The target is a NIPSNAP domain-containing protein from a Flavobacteriales bacterium, or possibly one domain of it: MKIPDHLFRPLLLLAVVCLPWAAQAQDDKGPDVNYLTQTTTRINVPDGMTEDDMWGMMEEYYQKVLSKSKLLVHYTVYRHAWGSQGATLVMNLEFKTWDDIMKFNRGERGELEKAAWPDETAREAFLDKMDAFWDPHHKDEIYVVSNKMRK

The starting nanobody, numbered sequentially along the chain, is: QVQLQESGGGLVQAGGSLRLSCAASGNIFSNDVRGWYRQAPGKEREFVAGILSNDYVIYADSVKGRFTISRDNAKNTVYLQMNSLKPEDTAVYYCAVERFSPRPPGRFDEYWGQGTQVTVSS

Co-folded model of the target and the binder:
């Protein structure tokens, strides 16, 4: 079998003038996103308590602290119902900027907690009791949230 | 324990450039966030730029297009290239390491350098 070596040689370079897919030059604004902190934990009900006690404490914390935040734009809580994760709780806090996450963590949350429970002993007792429902082997993640894909 | 040392600050005229460096030592985790903050006199410390373990970068709106964060993992060092500097960029610049606190959930530990002064004259 002959290999036809006289067959046309491709002299034509594909000048793929990719104008790439240039990441569009961002103006002064950058991408239209928010940021979400997500904690996923198993629920470990302490002896002598119930899961309803956890929900009651979380609702009180929401009403006294989270709902008063000027930085937090959305808060949602999921209780796992069915699927591969088992009995877990998911707590989502959404912010407009990365910096707002850190400002909330560094300052605003603590200030709101002190306003809600001015007595340090009572504040620490409430927070410690609420934290006791959550597995120390929890997951914490930060996600970028597309503002263009919301319903 | 994390130790951070900034360098590369100084005085520069508006429109000029500086490159800051942050050398890290101690217990640095692979999923730590490395970043830059700044604090002008009489103002709160504000976020400038961050780089995640997967090299995703985040900028404050005020510096986008002018500042670039990068890192050299071999030197355990993070850089901030600052171009087109403006007088309002005048501040002490701090590098930071941020990581999720092991307890309680959803909290962060932060580690700070001592800062380097950047002064932009008009």
């Amino acid at each position: 079998m002959k290999i036809p070596d006289h067959l046309f040689r491709p002299l034509l370079l594909l000048a793929v003038v990719c104008l790439p897919w240039a990441a569009q030059a961002q103006d002064d604004k950058g991408p239209d996103v928010n940021y979400l902190t997500q904690t996923t934990t198993r629920i470990n009900v302490p002896d002598g308590m119930t899961e309803d006690d956890m929900w009651g404490m979380m609702e009180e914390y929401y009403q006294k602290v989270l709902s008063k935040s000027k930085l937090l734009v959305h808060y949602t809580v999921y209780r796992h119902a069915w699927g591969s994760q088992g009995a877990t709780l998911v707590m989502n806090l959404e912010f407009k900027t990365w910096d707002d996450i850190m400002k909330f963590n560094r300052g605003e949350r603590g200030e709101l907690e002190k306003a809600a429970w001015p007595d340090e002993t009572a504040r620490e007792a409430f927070l410690d009791k609420m934290d006791a429902f959550w597995d120390p082997h929890h997951k914490d993640e930060i996600y970028v949230v597309s503002n263009k894909m919301r319903k | 324990q994390v130790q951070l040392q900034e360098s590369g600050g100084g005085l520069v005229q508006a429109g000029g450039s500086l490159r800051l460096s942050c050398a890290a030592s101690g217990n640095i985790f692979s999923n730590d966030v490395r970043g830059w903050y700044r604090q002008a006199p009489g103002k709160e410390r504000e976020f400038v730029a961050g780089i995640l373990s997967n090299d995703y970068v985040i900028y404050a709106d005020s510096v986008k297009g002018r500042f670039t964060i990068s890192r050299d993992n071999a030197k355990n060092t993070v850089y901030l290239q600052m171009n087109s500097l403006k007088p309002e960029d005048t501040a002490v610049y701090y590098c930071a390491v941020e990581r999720f606190s092991p307890r309680p959930p959803g909290r962060f530990d932060e580690y700070w350098g001592q800062g380097t002064q950047v002064t932009v004259s008009s």

Every structure here is a prediction, and every binding outcome is inferred from those structures rather than measured.

The first candidate makes three CDR3 swaps, E98->S, F100->E and G106->A, and their predicted effect is to reduce binding. The binder's F100 lies against target D140, E141 and I142, whereas glutamate reaches only D140 and puts like charges together, a plausible cost. Binder S98 still touches target M102, but as the pose shifts, A106 trades a backbone hydrogen bond to target D140 for bonds to T39 and N105. The binder's P105 also leaves target T39, W134 and H138. The starting design remains the parent.

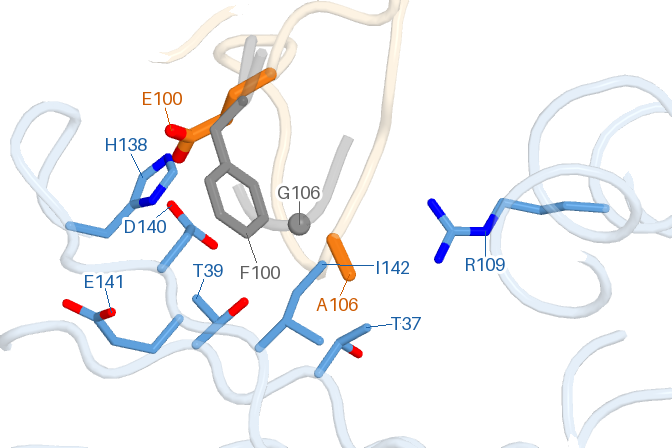
G106->A and F100->E near target T39, D140 and I142, with old side chains gray, new ones orange and target residues blue. Only one of the repeated predictions is pictured each time, with dashes for its possible hydrogen bonds; the text counts only contacts that most of the models share.

With I58->Y, F100->L and S101->Q, predicted binding strength is far below the parent's. In the parent, I58 of CDR2 rests on target W98, while S101 only grazes target H138 and D140. The candidate has no reliable placement on the target, so I cannot tell whether the added bulk or the missing ring at 100 is responsible.

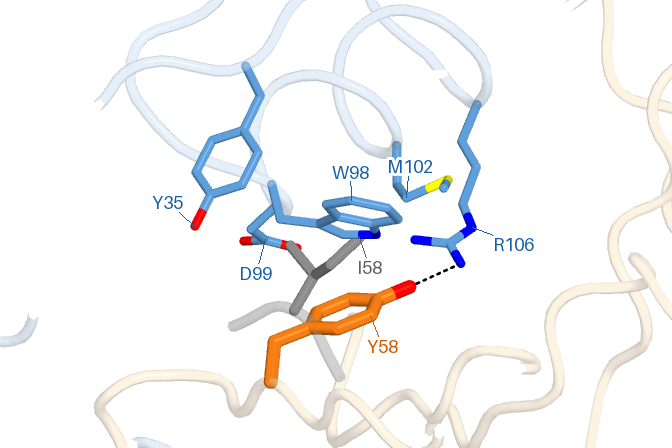
I58->Y beside target Y35, W98 and D99.

Given Y56->I, G106->T and F108->E, affinity is expected to fall sharply. The model cannot settle on a pose. The parent's Y56 touches target V144, its G106 hydrogen-bonds through the backbone to target D140, and its F108 sits against target I101, M102, N105 and I142. Putting a carboxylate on that largely hydrophobic patch is a likely problem, though all three sites change together.

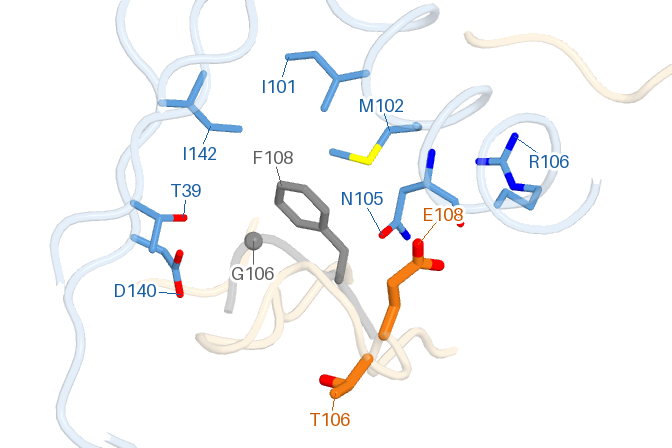
F108->E and G106->T, laid onto the parent's pose, near target I101, M102, N105 and D140.

Next come L52->F and I58->T in CDR2, predicted to bind tighter than the parent. Both old side chains touch only target W98. Phenylalanine keeps that contact and extends to target Y35 and I142, while threonine keeps it and adds a hydrogen bond to Y35. The binder's Y56 now bonds to and packs against Y35 too, and its E98 reaches target W98. Engaging this tyrosine, which offers both a ring and a hydroxyl, probably explains the pair's gain. This candidate becomes the parent.

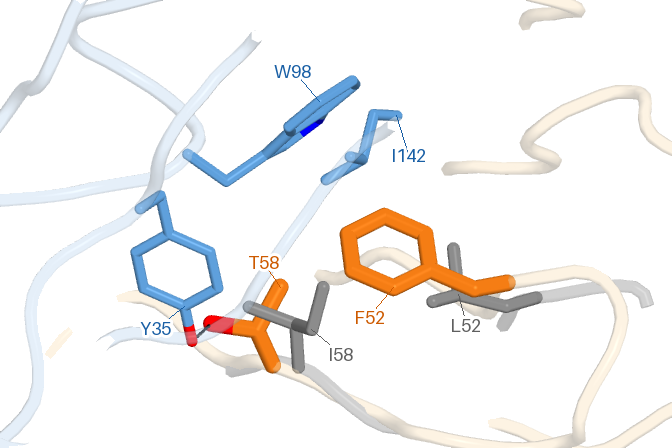
L52->F and I58->T with target Y35, W98 and I142.

Set R103->K, P105->A and E110->R against the new parent, and the candidate is predicted to bind more weakly. Lysine at 103 loses the arginine's salt bridge to target D131, and alanine at 105 gives up the proline's packing on target T39, W134 and H138. Reversing the charge at 110 replaces a salt bridge to target R106 with a hydrogen bond to the backbone of target N105. The pose shifts, and binder F52 and T58 lose target Y35.

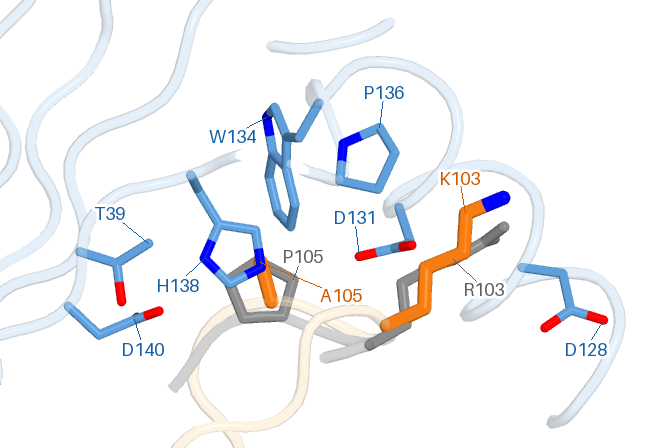
P105->A and R103->K near target T39, D131, W134 and H138.

For this binder, R107->D with F108->E severely hinders predicted binding. No dependable pose emerges. The parent's R107 lies against target R109, a like charge, but forms a salt bridge with target E113, which aspartate would be expected to repel. Glutamate at 108 again removes the ring, which in this parent also reaches target T37 and W98.

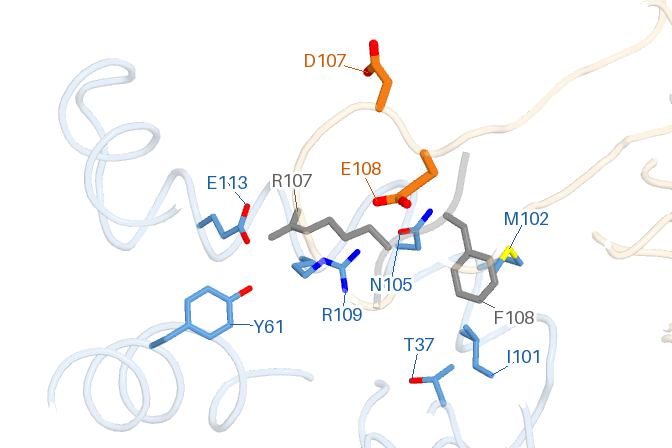
F108->E and R107->D, laid onto the parent's pose, near target M102, N105, R109 and E113.

What F100->L and G106->Y do to modelled binding is reduce it greatly. Leucine keeps target D140 but loses E141 and I142. Tyrosine packs against target L93 and R109, and its backbone bonds to R109 instead of D140. The pose shifts and binder E98 loses target W98, suggesting that the loop accommodates a large side chain at 106 only by moving.

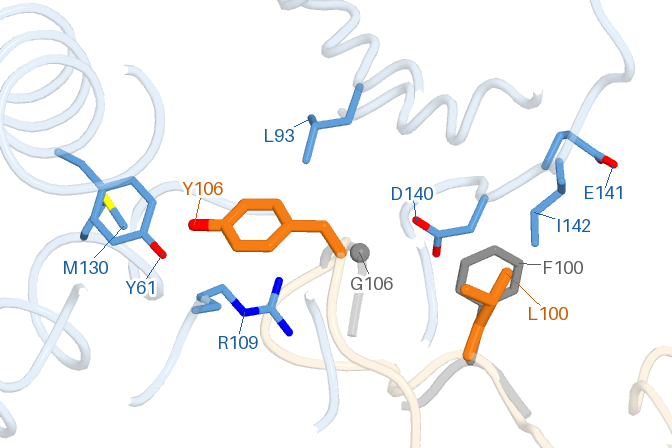
G106->Y and F100->L near target L93, R109 and D140.

After Y56->E, T58->R and P105->E, computed binding strength is much lower than the parent's. The complex is too uncertain to read new contacts. Binder Y56 and T58 supply hydrogen bonds to target Y35, and binder P105 rests on target T39, W134 and H138. Charged replacements seem ill suited to these aromatic surroundings.

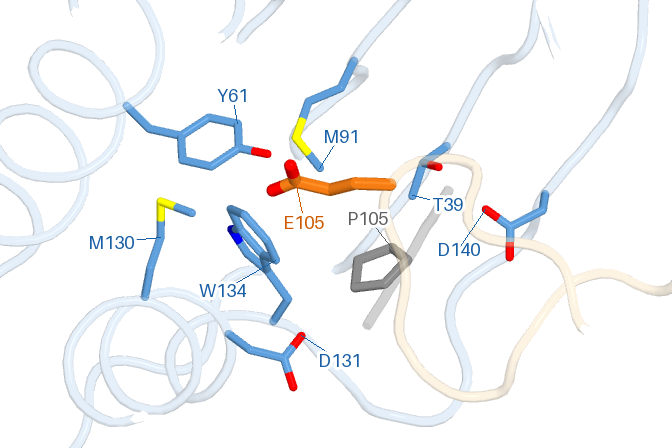
P105->E, laid onto the parent's pose, near target T39, D131 and W134.

With F52->L, T58->I and E98->I, predicted affinity decreases. The first two swaps restore the starting residues, which again touch only target W98, losing Y35 and I142. Isoleucine at 98 keeps target M102 but not W98, and binder F108 loses target T37 and W98. This fits the earlier CDR2 gain, although the third swap prevents a clean comparison.

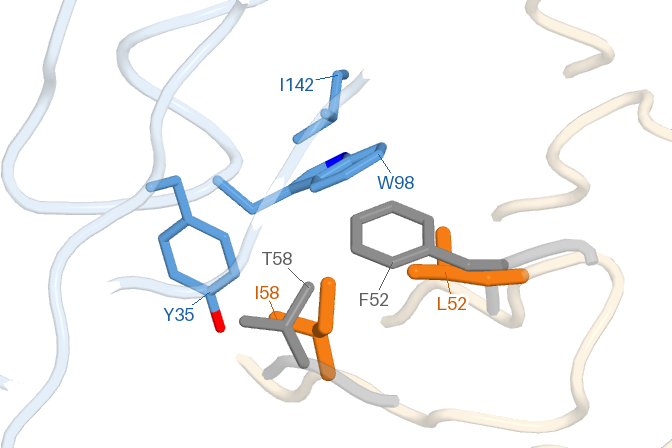
F52->L and T58->I with target Y35, W98 and I142.

Then come E98->I, F100->E and R107->V, predicted to be far looser than the parent. There is no trustworthy pose. Glutamate at 100 would again face the acidic target D140, and valine at 107 cannot form the salt bridge to target E113. Either could contribute, as could disturbing binder E98's contacts with target W98 and M102.

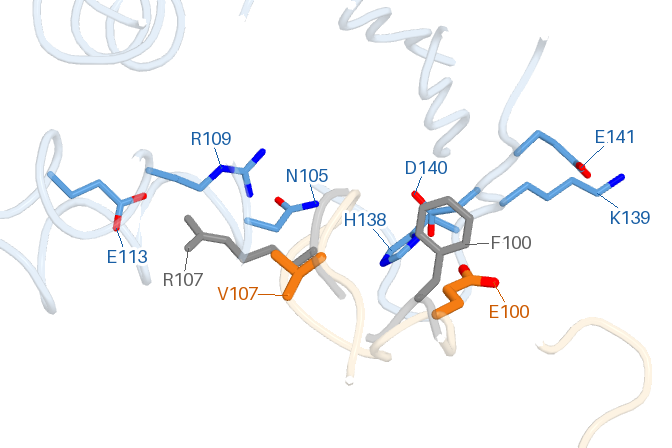
F100->E and R107->V near target R109, E113, D140 and E141.

Compare F52->L, E98->I and R107->T with the parent, and the candidate is modelled as much weaker. It finds no convincing placement. It removes both the ring that reaches target Y35 and I142 and the charge that pairs with target E113, so losses in two loops may add up.

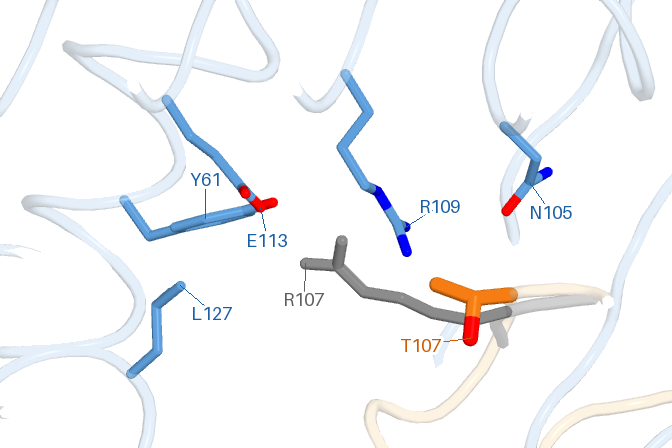
R107->T near target N105, R109 and E113.

Together, F100->E, R103->K and P105->F are predicted to hinder binding badly. In a shifted pose, the new phenylalanine packs extensively against target Y61, L66, Y75, M91, L93 and W134. But binder E100 sits by the like charge of target D140, K103 lacks the salt bridge to target D131, and G106 loses its backbone bond to D140. Whatever the hydrophobic packing offers, it apparently does not cover these costs.

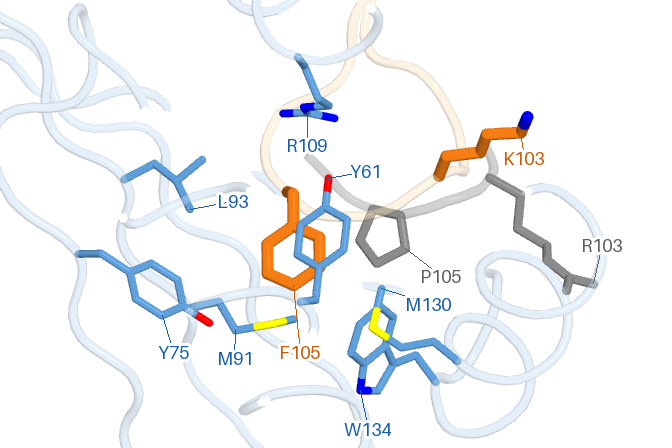
P105->F and R103->K, with the parent laid onto the new pose, near target Y61, Y75, M91, L93 and W134.

The expected effect of G106->K and F108->V is to reduce binding drastically. The pose becomes unreliable. Valine is hydrophobic but probably too short to span the phenylalanine's patch around target I101, M102 and I142, and lysine adds bulk where glycine brings the backbone to target D140. Their effects cannot be separated.

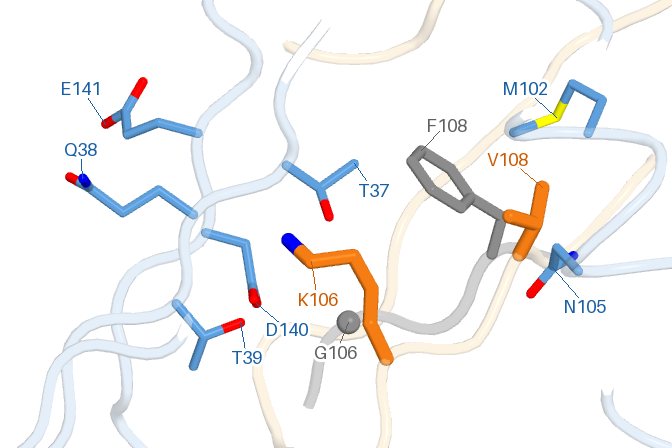
F108->V and G106->K, laid onto the parent's pose, near target T37, M102, N105 and D140.

For F52->P, F100->I and P102->N, predicted binding strength is higher than the parent's. The local contacts do not explain it: proline retains only target W98, isoleucine only D140, and asparagine keeps the existing backbone bond to target H138. Binder T58 even loses its bond to target Y35. The pose shifts, however, and binder R103 gains salt bridges to target E124 and D128 and packing on L127. Freeing position 102 from proline may help the loop reach this acidic helix. All three swaps carry forward.

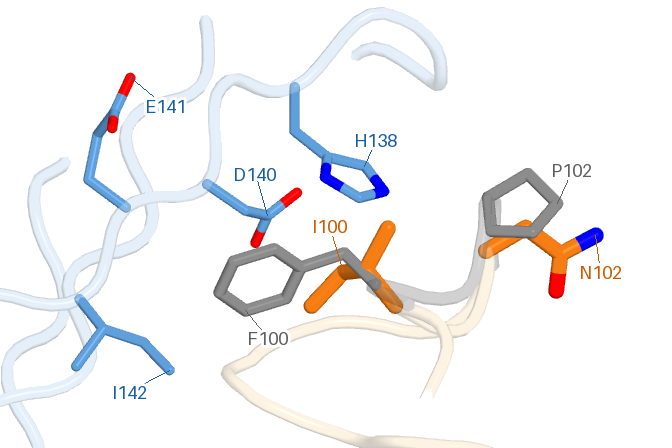
F100->I and P102->N near target H138, D140, E141 and I142.

On adding D55->Y, P105->K and R107->Y, affinity is predicted to increase. Position 55 makes no stable target contact before or after. The parent's P105 lies on target T39, M91 and L93, but in a different pose the lysine forms salt bridges with target E124 and D128, packs along L127 and bonds through its backbone to D131. Tyrosine at 107 gives up bonds to target E113 and Y61, yet packs on target N105 and R109 without the like-charge pairing. Better charge matching is a reasonable reading of the combined gain, and these swaps are kept.

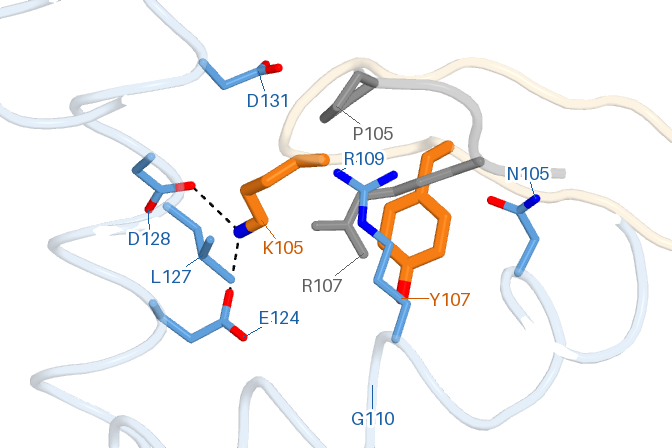
P105->K and R107->Y, with the parent laid onto the new pose, near target N105, R109, E124 and D128.

This candidate is the best overall, with a confidently modelled interface and far better predicted binding than the start: QVQLQESGGGLVQAGGSLRLSCAASGNIFSNDVRGWYRQAPGKEREFVAGIPSNYYVTYADSVKGRFTISRDNAKNTVYLQMNSLKPEDTAVYYCAVERISNRPKGYFDEYWGQGTQVTVSS

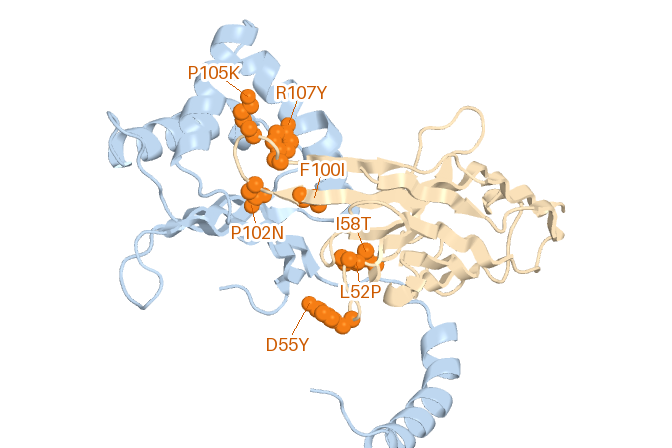
The final complex, with the target pale blue, the binder pale orange and side chains that differ from the start as orange spheres.

The predictions favor a binder that covers target W98 with nonpolar surface, here from V33, F47, P52 and T58, and meets target Y35 with a ring and hydroxyl, as Y56 does. In CDR3, they favor matched charges: binder K105 with target E124 and D128, binder R103 with target D131, and binder E98 and E110 with target R106. Between these, the polar N102 of the binder hydrogen-bonds to the target strands at T37, T39 and M91, while binder I100 covers target M102 and P104 rests on target M130 and W134. The aromatic Y107 and F108 lie along the target helix at N105, R106 and R109.

The predictions disfavor glutamate at binder position 100 near target D140, side chains added at G106, loss of the ring at 108, lysine in place of R103, and charges at 56 and 58. Each of these appears only alongside other swaps, and the pose changes along the way, so they are cautions rather than isolated effects.